Target, the tRNA threonylcarbamoyladenosine biosynthesis protein TsaE from Planctomycetota: MSTSSDTQAVFIVTTSSEKETMELGRKIGGLLVPGDVVALTGSLGSGKTTLVKGLASGLGIGDVREVRSASFLLVAEYKARIPIYHFDAYRLEGAGEMYDLGCDEIFWGDGVSVVEWADRVEECLPENCLRISMHIEGPASRRITVSSRGKRYDGMVSSLKRGGL
Starting binder, a nanobody: QVQLQESGGGSVQPGGSLTLSCAASGYTDGIRAMGWFRQAPGKENEGVAAIIVKSGSTTYADSVKGRFTISRDNAKDTVYLRMNSLKPEDTAIYYCASLARAEGRPVLLTYWGQGTQVTVSS

Here is the predicted structure of the unmutated complex.
């Protein structure tokens, strides 16, 4: 891994409700453009799908209830300002199955890709992507770490730090 | 474009068995996964079982594990859902779905069949 392209920006925030987690997702979603890849990690129940609903809201999805915790065919497309491709790798055996689905073509396509359980499929993720890790700290409390790889995402993370909450 | 045709629905008593089939036609070279969803009256559409075409890996909803089996006939672009030990709760319209790459574009789309009714009467 090249040090010249390694992440240099980290933003850590604690949310104390589902609403706050969704609002963080909305702010991040407002910064996304075609070709962006967001890698989500965290345990079951950590709020990954709530964050995806927020991301979709920031991208202008009409109804966040279209976003669900399990995309049973492993990928869902949501219509917003640009397409949102929601991958759920929970039930995958590894990156090979992501490639079988055509993930590399989608990542370089016309929309934003959001990959839940991204740690299961690390090998297929672009070197330059936005990484979000969610840790449960209490019944409604989450510690969320947003980190970057690549200059595009370093700027995004820095913008989030400056904007606060 | 992918077209999907379901068959095999019907009525059975609790504990009975049915096998659903779904034949794919049209631009089938782009198919990456196939599966089954169901929608009971007044409920949201839920995933039941799926299979990744290339690897053969299968996924099941927790509510059907051990009772339902998804399989695919590689030669015919057809998937099957063998449903055993059926319960009244399994009553729903069952939809075949296919995750397929659109012809000539780097886009994955979900194609849906028309649905087939399964009724498990108590």
């Amino acid at each position: 891994m090249s040090t010249s392209s390694d992440t240099q920006a980290v933003f850590i925030v604690t949310t104390s409700s589902e609403k706050e987690t969704m609002e963080l997702g909305r702010k991040i979603g407002g910064l996304l453009v075609p070709g962006d890849v967001v890698a989500l990690t965290g345990s079951l129940g950590s709020g990954k799908t709530t964050l995806v609903k927020g991301l979709a809201s920031g991208l202008g999805i009409g109804d966040v209830r279209e976003v669900r915790s399990a995309s049973f065919l492993l990928v869902a497309e949501y219509k917003a300002r640009i397409p949102i491709y929601h991958f759920d790798a929970y039930r995958l055996e590894g990156a090979g199955e992501m490639y079988d689905l055509g993930c590399d073509e989608i990542f370089w396509g016309d929309g934003v890709s959001v990959v839940e359980w991204a740690d299961r499929v690390e090998e297929c993720l672009p070197e330059n992507c936005l990484r979000i890790s969610m840790h449960i700290e209490g019944p409604a409390s989450r510690r969320i770490t947003v980190s970057s790889r690549g200059k595009r995402y370093d700027g995004m993370v820095s913008s989030l730090k400056r904007g606060g909450l | 474009q992918v077209q999907l045709q379901e068959s095999g629905g019907g009525s059975v008593q609790p504990g009975g068995s049915l096998t659903l089939s779904c034949a794919a036609s049209g631009y089938t070279d782009g198919i990456r996964a196939m599966g089954w969803f169901r929608q009971a009256p007044g409920k949201e559409n839920e995933g039941v079982a799926a299979i990744i075409v290339k690897s053969g890996s299968t996924t099941y909803a927790d509510s059907v594990k051990g009772r339902f089996t998804i399989s695919r006939d590689n030669a015919k672009d057809t998937v099957y859902l063998r449903m055993n030990s059926l319960k009244p709760e399994d009553t729903a319209i069952y939809y075949c779905a296919s995750l397929a790459r659109a012809e000539g574009r780097p886009v994955l789309l979900t194609y849906w069949g028309q649905g087939t009714q399964v009724t498990v009467s108590s």

Residues are numbered sequentially along each chain as shown, not by an antibody scheme. TsaE belongs to the bacterial pathway that makes the t6A modification of tRNA. Everything here, structures and outcomes alike, is computed from a model's own scoring of the interface; nothing has been measured, and whether any of these designs really binds is unknown.

The site on the target combines a greasy patch (Phe72, Leu73, Leu74, Val75), a helical stretch with both acidic and nonpolar residues (Glu97, Asp100, Leu101, Glu105, Ile106), the strand residue Tyr85, and a loop around Arg91. In the starting design, the binder's CDR2 covers Leu74, Glu97 and Asp100, while its CDR3 reaches Leu73, Val75, Leu101, Glu105 and Ile106. Binder Arg32, in CDR1, hydrogen-bonds to the backbone of Asp100, and framework Glu44 forms a salt bridge with target Arg68.

The first candidate carries Ala33→Val/Val107→Leu, and its predicted affinity is about the same as the starting design's. In CDR1, Ala33 has no steady target contact, whereas Val33 reaches Leu73. In CDR3, Val107 only grazes Tyr85, and Leu107 rests on it more firmly. The added nonpolar contacts are probably too modest to matter. The starting design remains the running best.

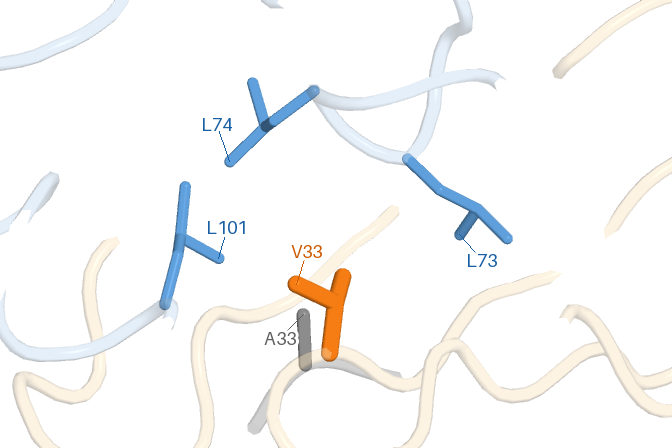
Close-up of Ala33→Val near target Leu73, Leu74 and Leu101, with the old side chain gray, the new one orange and target residues blue. These views use one predicted model apiece and draw its polar contacts as dashes; only those that persist from model to model count as bonds in the text.

Next comes Ile52→Val/Ser98→Asp, a far poorer predicted binder than the running best, so neither mutation is kept. Ile52, in CDR2, lies against Leu74 and Glu97; Ser98, in CDR3, has slight contact with Leu73. The model finds no reliable placement for the variant, so there are no new contacts to compare. One plausible problem is the charge that Asp98 brings near a nonpolar leucine, but the pair cannot be separated.

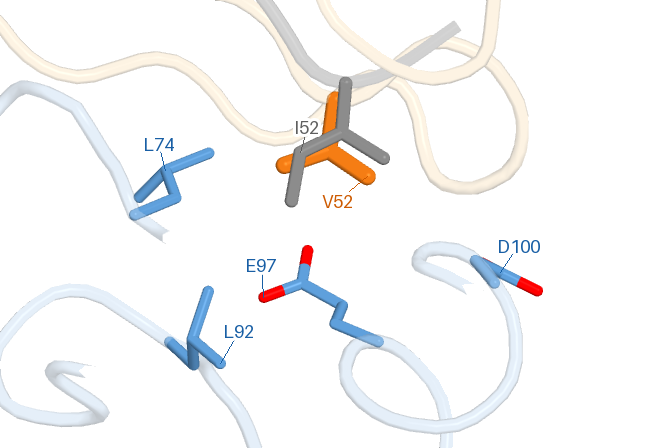
Close-up of Ile52→Val with target Leu74, Leu92, Glu97 and Asp100.

With Arg32→Lys/Thr59→Ser, predicted affinity is essentially unchanged, and the running best stands. Lys32 still lies against Leu101 but gives up the hydrogen bond to the Asp100 backbone. In CDR2, Thr59 touches Phe72 and Arg91; the smaller Ser59 keeps only Arg91. These losses seem to cost little in the model, perhaps because both replacements preserve the general character of the side chain.

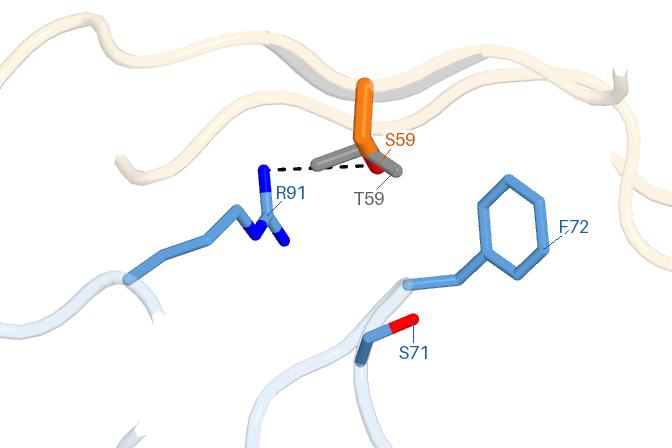
Close-up of Thr59→Ser near target Ser71, Phe72 and Arg91, with the old binder laid onto the new pose.

The candidate with Ile52→Val/Pro106→Val is a poorer predicted binder and is set aside. Ile52 again starts against Leu74 and Glu97, while Pro106, in CDR3, sits on Glu105. Here too the model gives no trustworthy arrangement, so the contacts cannot explain the drop. Valine at 52 is slightly smaller than isoleucine and may fill the space by Leu74 less well, though Pro106→Val could equally be responsible.

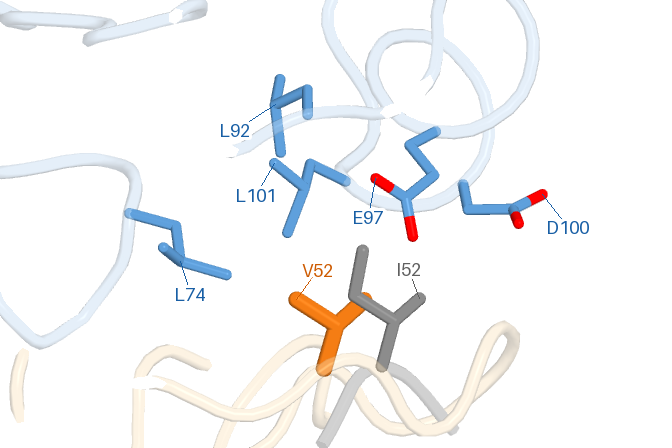
Close-up of Ile52→Val with target Leu74, Leu92, Glu97, Asp100 and Leu101.

Ala33→Val/Leu108→Phe gives a better predicted binder, and both mutations are carried forward in the new running best. Leu108, in CDR3, lies on Leu101 and Ile106. Phe108 keeps Ile106, adds Tyr85 and Glu105, and gains a hydrogen bond from its own backbone to Tyr85. Val33 meets Leu73 and Leu101. Arg32 trades its Asp100 hydrogen bond for a salt bridge with Glu105, while Lys54 loses its salt bridge with Asp100. The broad aromatic ring probably suits the surface around Tyr85 and Ile106, but the pair shares the credit.

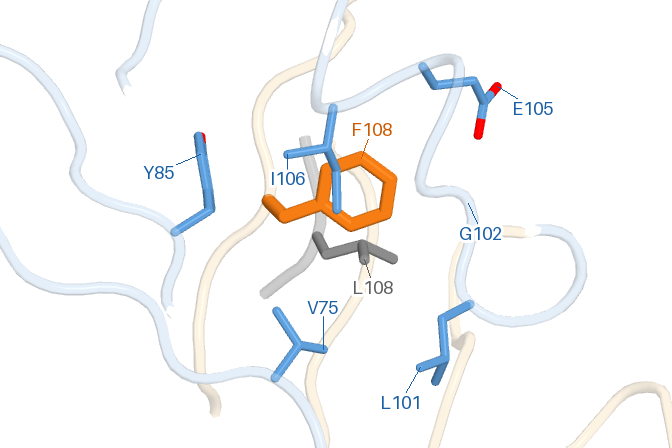
Close-up of Leu108→Phe among target Val75, Tyr85, Leu101, Gly102, Glu105 and Ile106.

Ala50→Tyr/Val107→Phe is a poorer predicted binder than the running best, which stays as it is. Both new rings do find partners: Tyr50, in CDR2, covers Phe72 and Leu74, and Phe107 covers Glu77 and Tyr85. Yet Arg32 loses its salt bridge with Glu105, and Glu44 loses its own with Arg68. The likely lesson is that added bulk can win local contacts while disturbing charge pairs elsewhere.

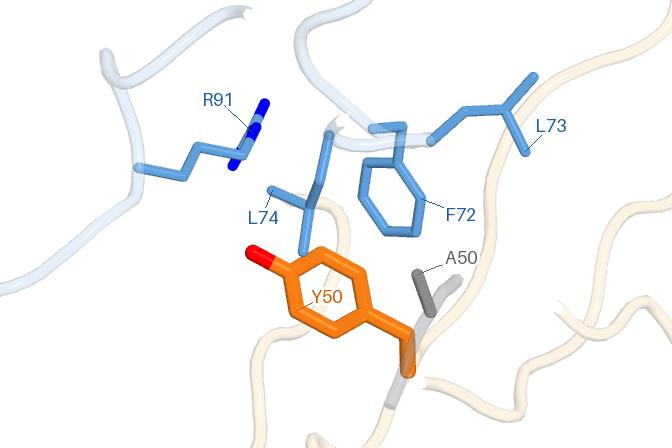
Close-up of Ala50→Tyr with target Phe72, Leu73, Leu74 and Arg91.

For Ser55→Thr/Thr110→Tyr, predicted affinity decreases sharply, and neither mutation is retained. Thr55, in CDR2, makes no more than light contact with Glu97. Tyr110, in CDR3, looks productive, lying on Leu73, Val75 and Ala76 and hydrogen-bonding to the backbone of the last two. Meanwhile the Arg32–Glu105 salt bridge disappears, as do the contacts of Val33 and Ile52 with Leu101. The large ring may be gaining its place at the expense of the rest of the interface.

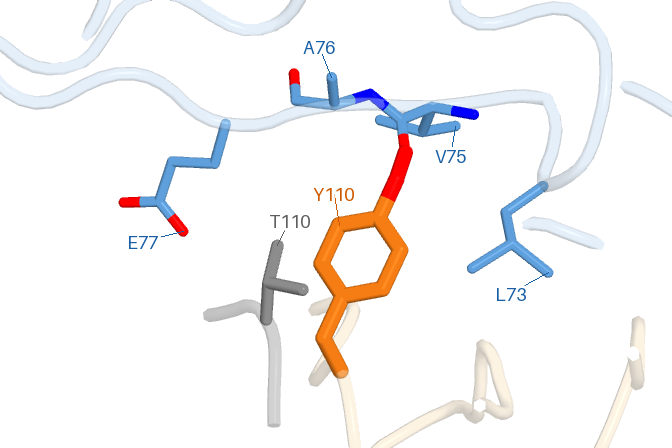
Close-up of Thr110→Tyr near target Leu73, Val75, Ala76 and Glu77.

Ser55→Asp/Phe108→Tyr leaves predicted affinity about where it was, so the running best does not change. The binder shifts on the target. Tyr108 leaves Tyr85, Glu105 and Ile106 for Asp100 and Leu101, with a backbone-to-backbone hydrogen bond to Leu101, and Asp55 has no steady contact. The salt bridges from Arg32 to Glu105 and from Glu44 to Arg68 are lost, while Thr59 gains a hydrogen bond to Arg91. Gains and losses appear to offset one another.

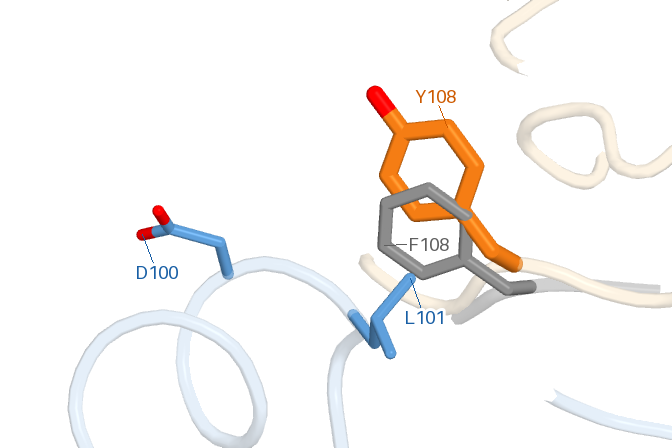
Close-up of Phe108→Tyr near target Asp100 and Leu101, with the old binder laid onto the new pose.

The candidate bearing Arg32→Lys/Ser57→Tyr is a better predicted binder; it becomes the running best, with both mutations kept. Lys32 preserves the contact with Leu101 and the salt bridge with Glu105. Ser57, in CDR2, hydrogen-bonds to Glu97, whereas Tyr57 lies across Leu92, Glu93 and Glu97 and its side chain hydrogen-bonds to the backbone of Arg91. Ser55 also gains a hydrogen bond to Asp100. Since position 32 keeps its contacts, Tyr57's larger, still polar side chain is the likelier source of the gain, though no candidate isolates it.

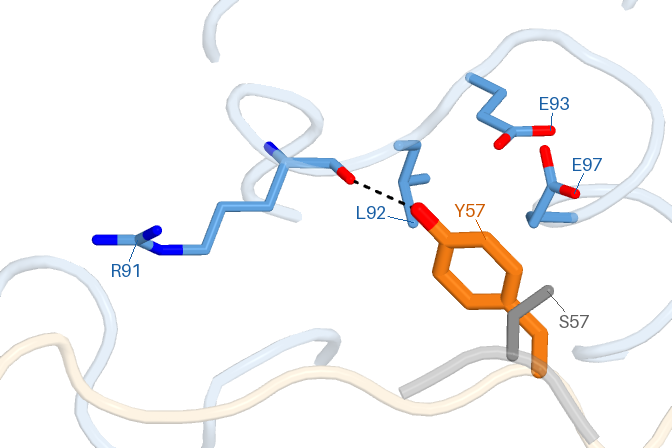
Close-up of Ser57→Tyr with target Arg91, Leu92, Glu93 and Glu97.

Ser55→Asp/Phe108→Val proves a far poorer predicted binder, and both mutations are dropped. In the running best, Ser55 hydrogen-bonds to Asp100 and Phe108 covers Tyr85, Glu105 and Ile106. No dependable pose emerges for the variant. An acidic residue placed beside Asp100 would be expected to repel it, and valine is much smaller than phenylalanine; either change could contribute.

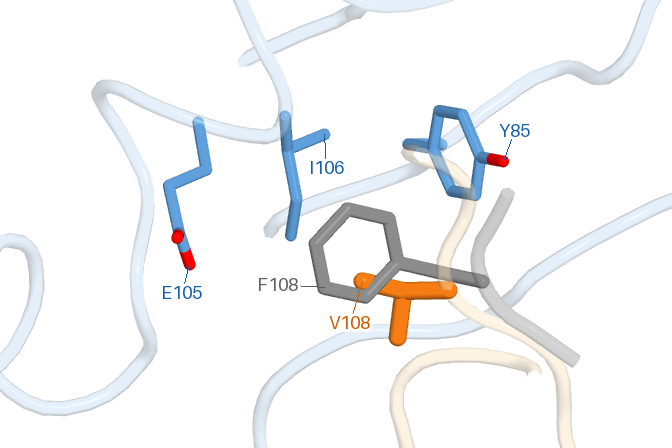
Close-up of Phe108→Val, laid onto the earlier design's pose, with target Tyr85, Glu105 and Ile106.

Predicted affinity increases with Ala102→Val/Leu109→Glu, and both mutations join the running best. The contacts do not say why. Position 102, in CDR3, has no steady target contact before or after, and position 109, also in CDR3, has only slight contact with Glu77 and Lys79 in either form. Glu109 might be attracted to Lys79, but Glu77 carries the opposite influence, so the cause stays open.

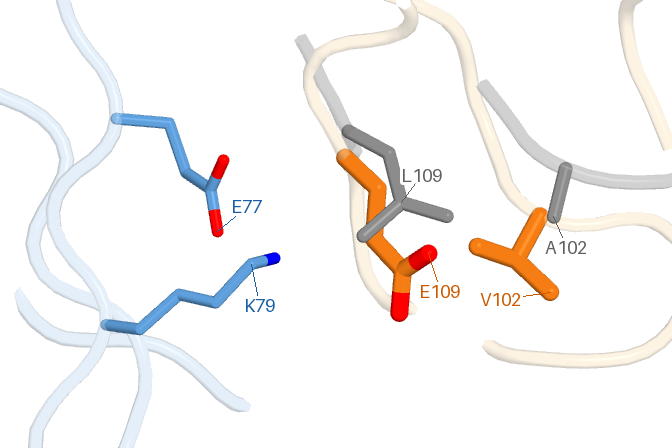
Close-up of Leu109→Glu and Ala102→Val near target Glu77 and Lys79.

Tyr57→Phe/Thr59→Ile makes a poorer predicted binder, and the running best is unchanged. Phe57 still covers Leu92, Glu93 and Glu97 but loses the hydrogen bond to the Arg91 backbone. Ile59 keeps Leu74 and adds Phe72 and Arg91. Extra nonpolar contact evidently does not make up the difference; the missing hydroxyl on residue 57 is a reasonable suspect.

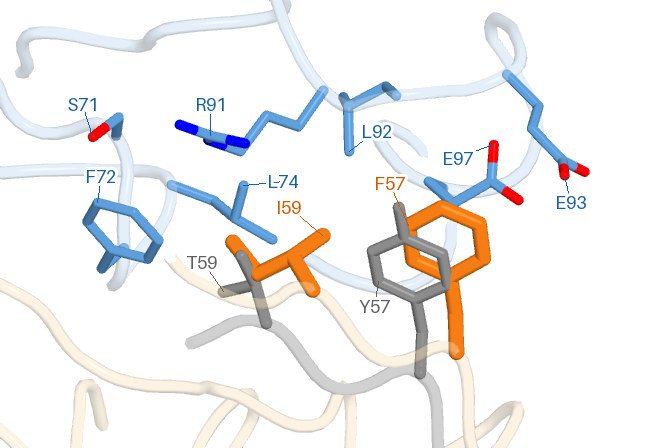
Close-up of Tyr57→Phe and Thr59→Ile with target Ser71, Phe72, Leu74, Arg91, Leu92, Glu93 and Glu97.

Tyr57→Ser/Phe108→Leu is a far poorer predicted binder, and neither mutation is adopted. Ser57 hydrogen-bonds to Glu97 but abandons Arg91, Leu92 and Glu93. Leu108 touches Val75, Tyr85 and Ile106 without the backbone hydrogen bond to Tyr85. The pose moves, and Lys32 loses its salt bridge with Glu105. Replacing two large aromatic side chains with smaller ones probably removes too much contact surface.

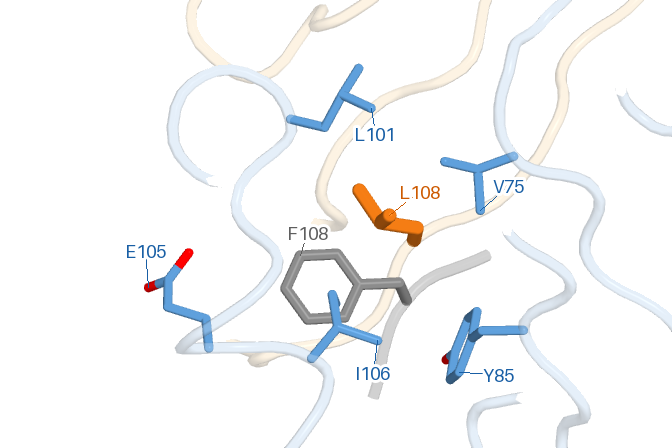
Close-up of Phe108→Leu among target Val75, Tyr85, Leu101, Glu105 and Ile106.

With Ile52→Arg/Glu109→Asp, predicted affinity falls steeply, leaving the running best in place. Ile52 lies against Leu74, Glu97, Asp100 and Leu101. Arg52 keeps Leu74, forms a salt bridge with Glu97 and hydrogen-bonds to the Arg91 backbone, but the binder shifts and the Lys32–Glu105 salt bridge is lost. Asp109 now sits near like-charged Glu77. The new polar contacts apparently fail to repay the lost nonpolar ones.

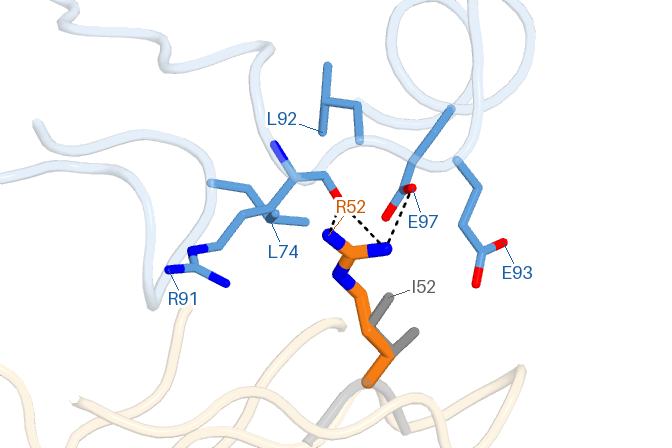
Close-up of Ile52→Arg with target Leu74, Arg91, Leu92, Glu93 and Glu97, and the old binder laid onto the new pose.

Thr59→Phe/Phe108→Met yields a poorer predicted binder, and the running best holds. Phe59 adds Phe72 and Arg91 to its contact with Leu74. Met108 retains only Ile106, losing Tyr85, Glu105 and the backbone hydrogen bond, while Tyr57 loses Leu92. A flexible, non-aromatic methionine is probably a weaker match for this surface, though Phe59 may share the blame.

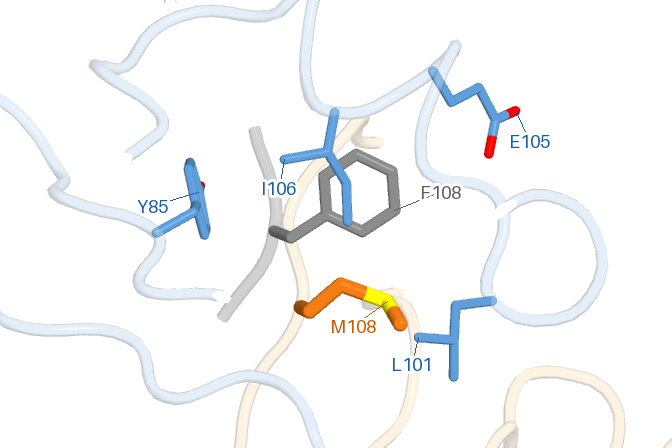
Close-up of Phe108→Met with target Tyr85, Leu101, Glu105 and Ile106.

The overall best is therefore the design carrying Arg32→Lys, Ala33→Val, Ser57→Tyr, Ala102→Val, Leu108→Phe and Leu109→Glu, a far better predicted binder than the starting nanobody: QVQLQESGGGSVQPGGSLTLSCAASGYTDGIKVMGWFRQAPGKENEGVAAIIVKSGYTTYADSVKGRFTISRDNAKDTVYLRMNSLKPEDTAIYYCASLARVEGRPVFETYWGQGTQVTVSS

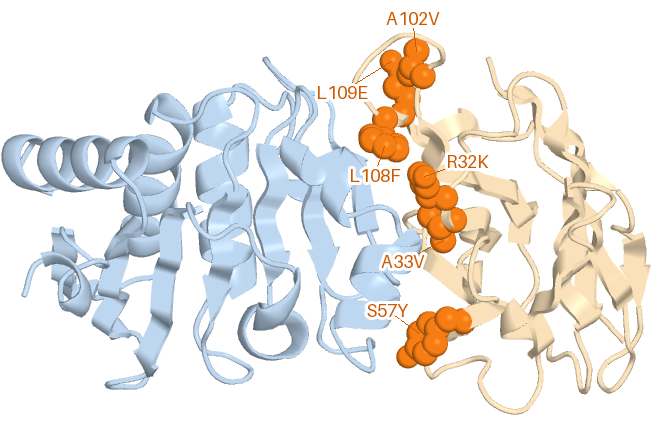
The whole final complex, with the target pale blue, the binder pale orange and the side chains that differ from the start shown as orange spheres.

What the predictions favor on this target is a large aromatic anchor at each end of the interface. At binder position 108, phenylalanine does best, covering Tyr85, Glu105 and Ile106; valine, leucine and methionine all appear in poorer candidates, and tyrosine merely holds level in a shifted pose. At 57, tyrosine is favored for combining breadth with a hydrogen bond to the Arg91 backbone; phenylalanine and serine both accompany losses.

Between these anchors, position 52 favors isoleucine against Leu74 and Leu101, as valine and arginine occur only in poorer candidates. Position 32 wants a basic side chain facing Glu105, and arginine and lysine both serve. Arg101, facing Glu105, and Glu44, facing Arg68, add charge pairs that were never varied. Small residues look safest at 50, 55 and 110, where tyrosine, threonine or aspartate brings no gain. Threonine at 59 is adequate, and larger nonpolar replacements do not help. Glutamate at 109 is favored, for reasons the contacts leave unclear.

The things to avoid are bulk that disturbs the salt bridges, acidic groups close to Asp100 or Glu77, and trading nonpolar contact for charge at 52. Because every candidate changes two positions at once, these remain leanings of the model, not isolated effects.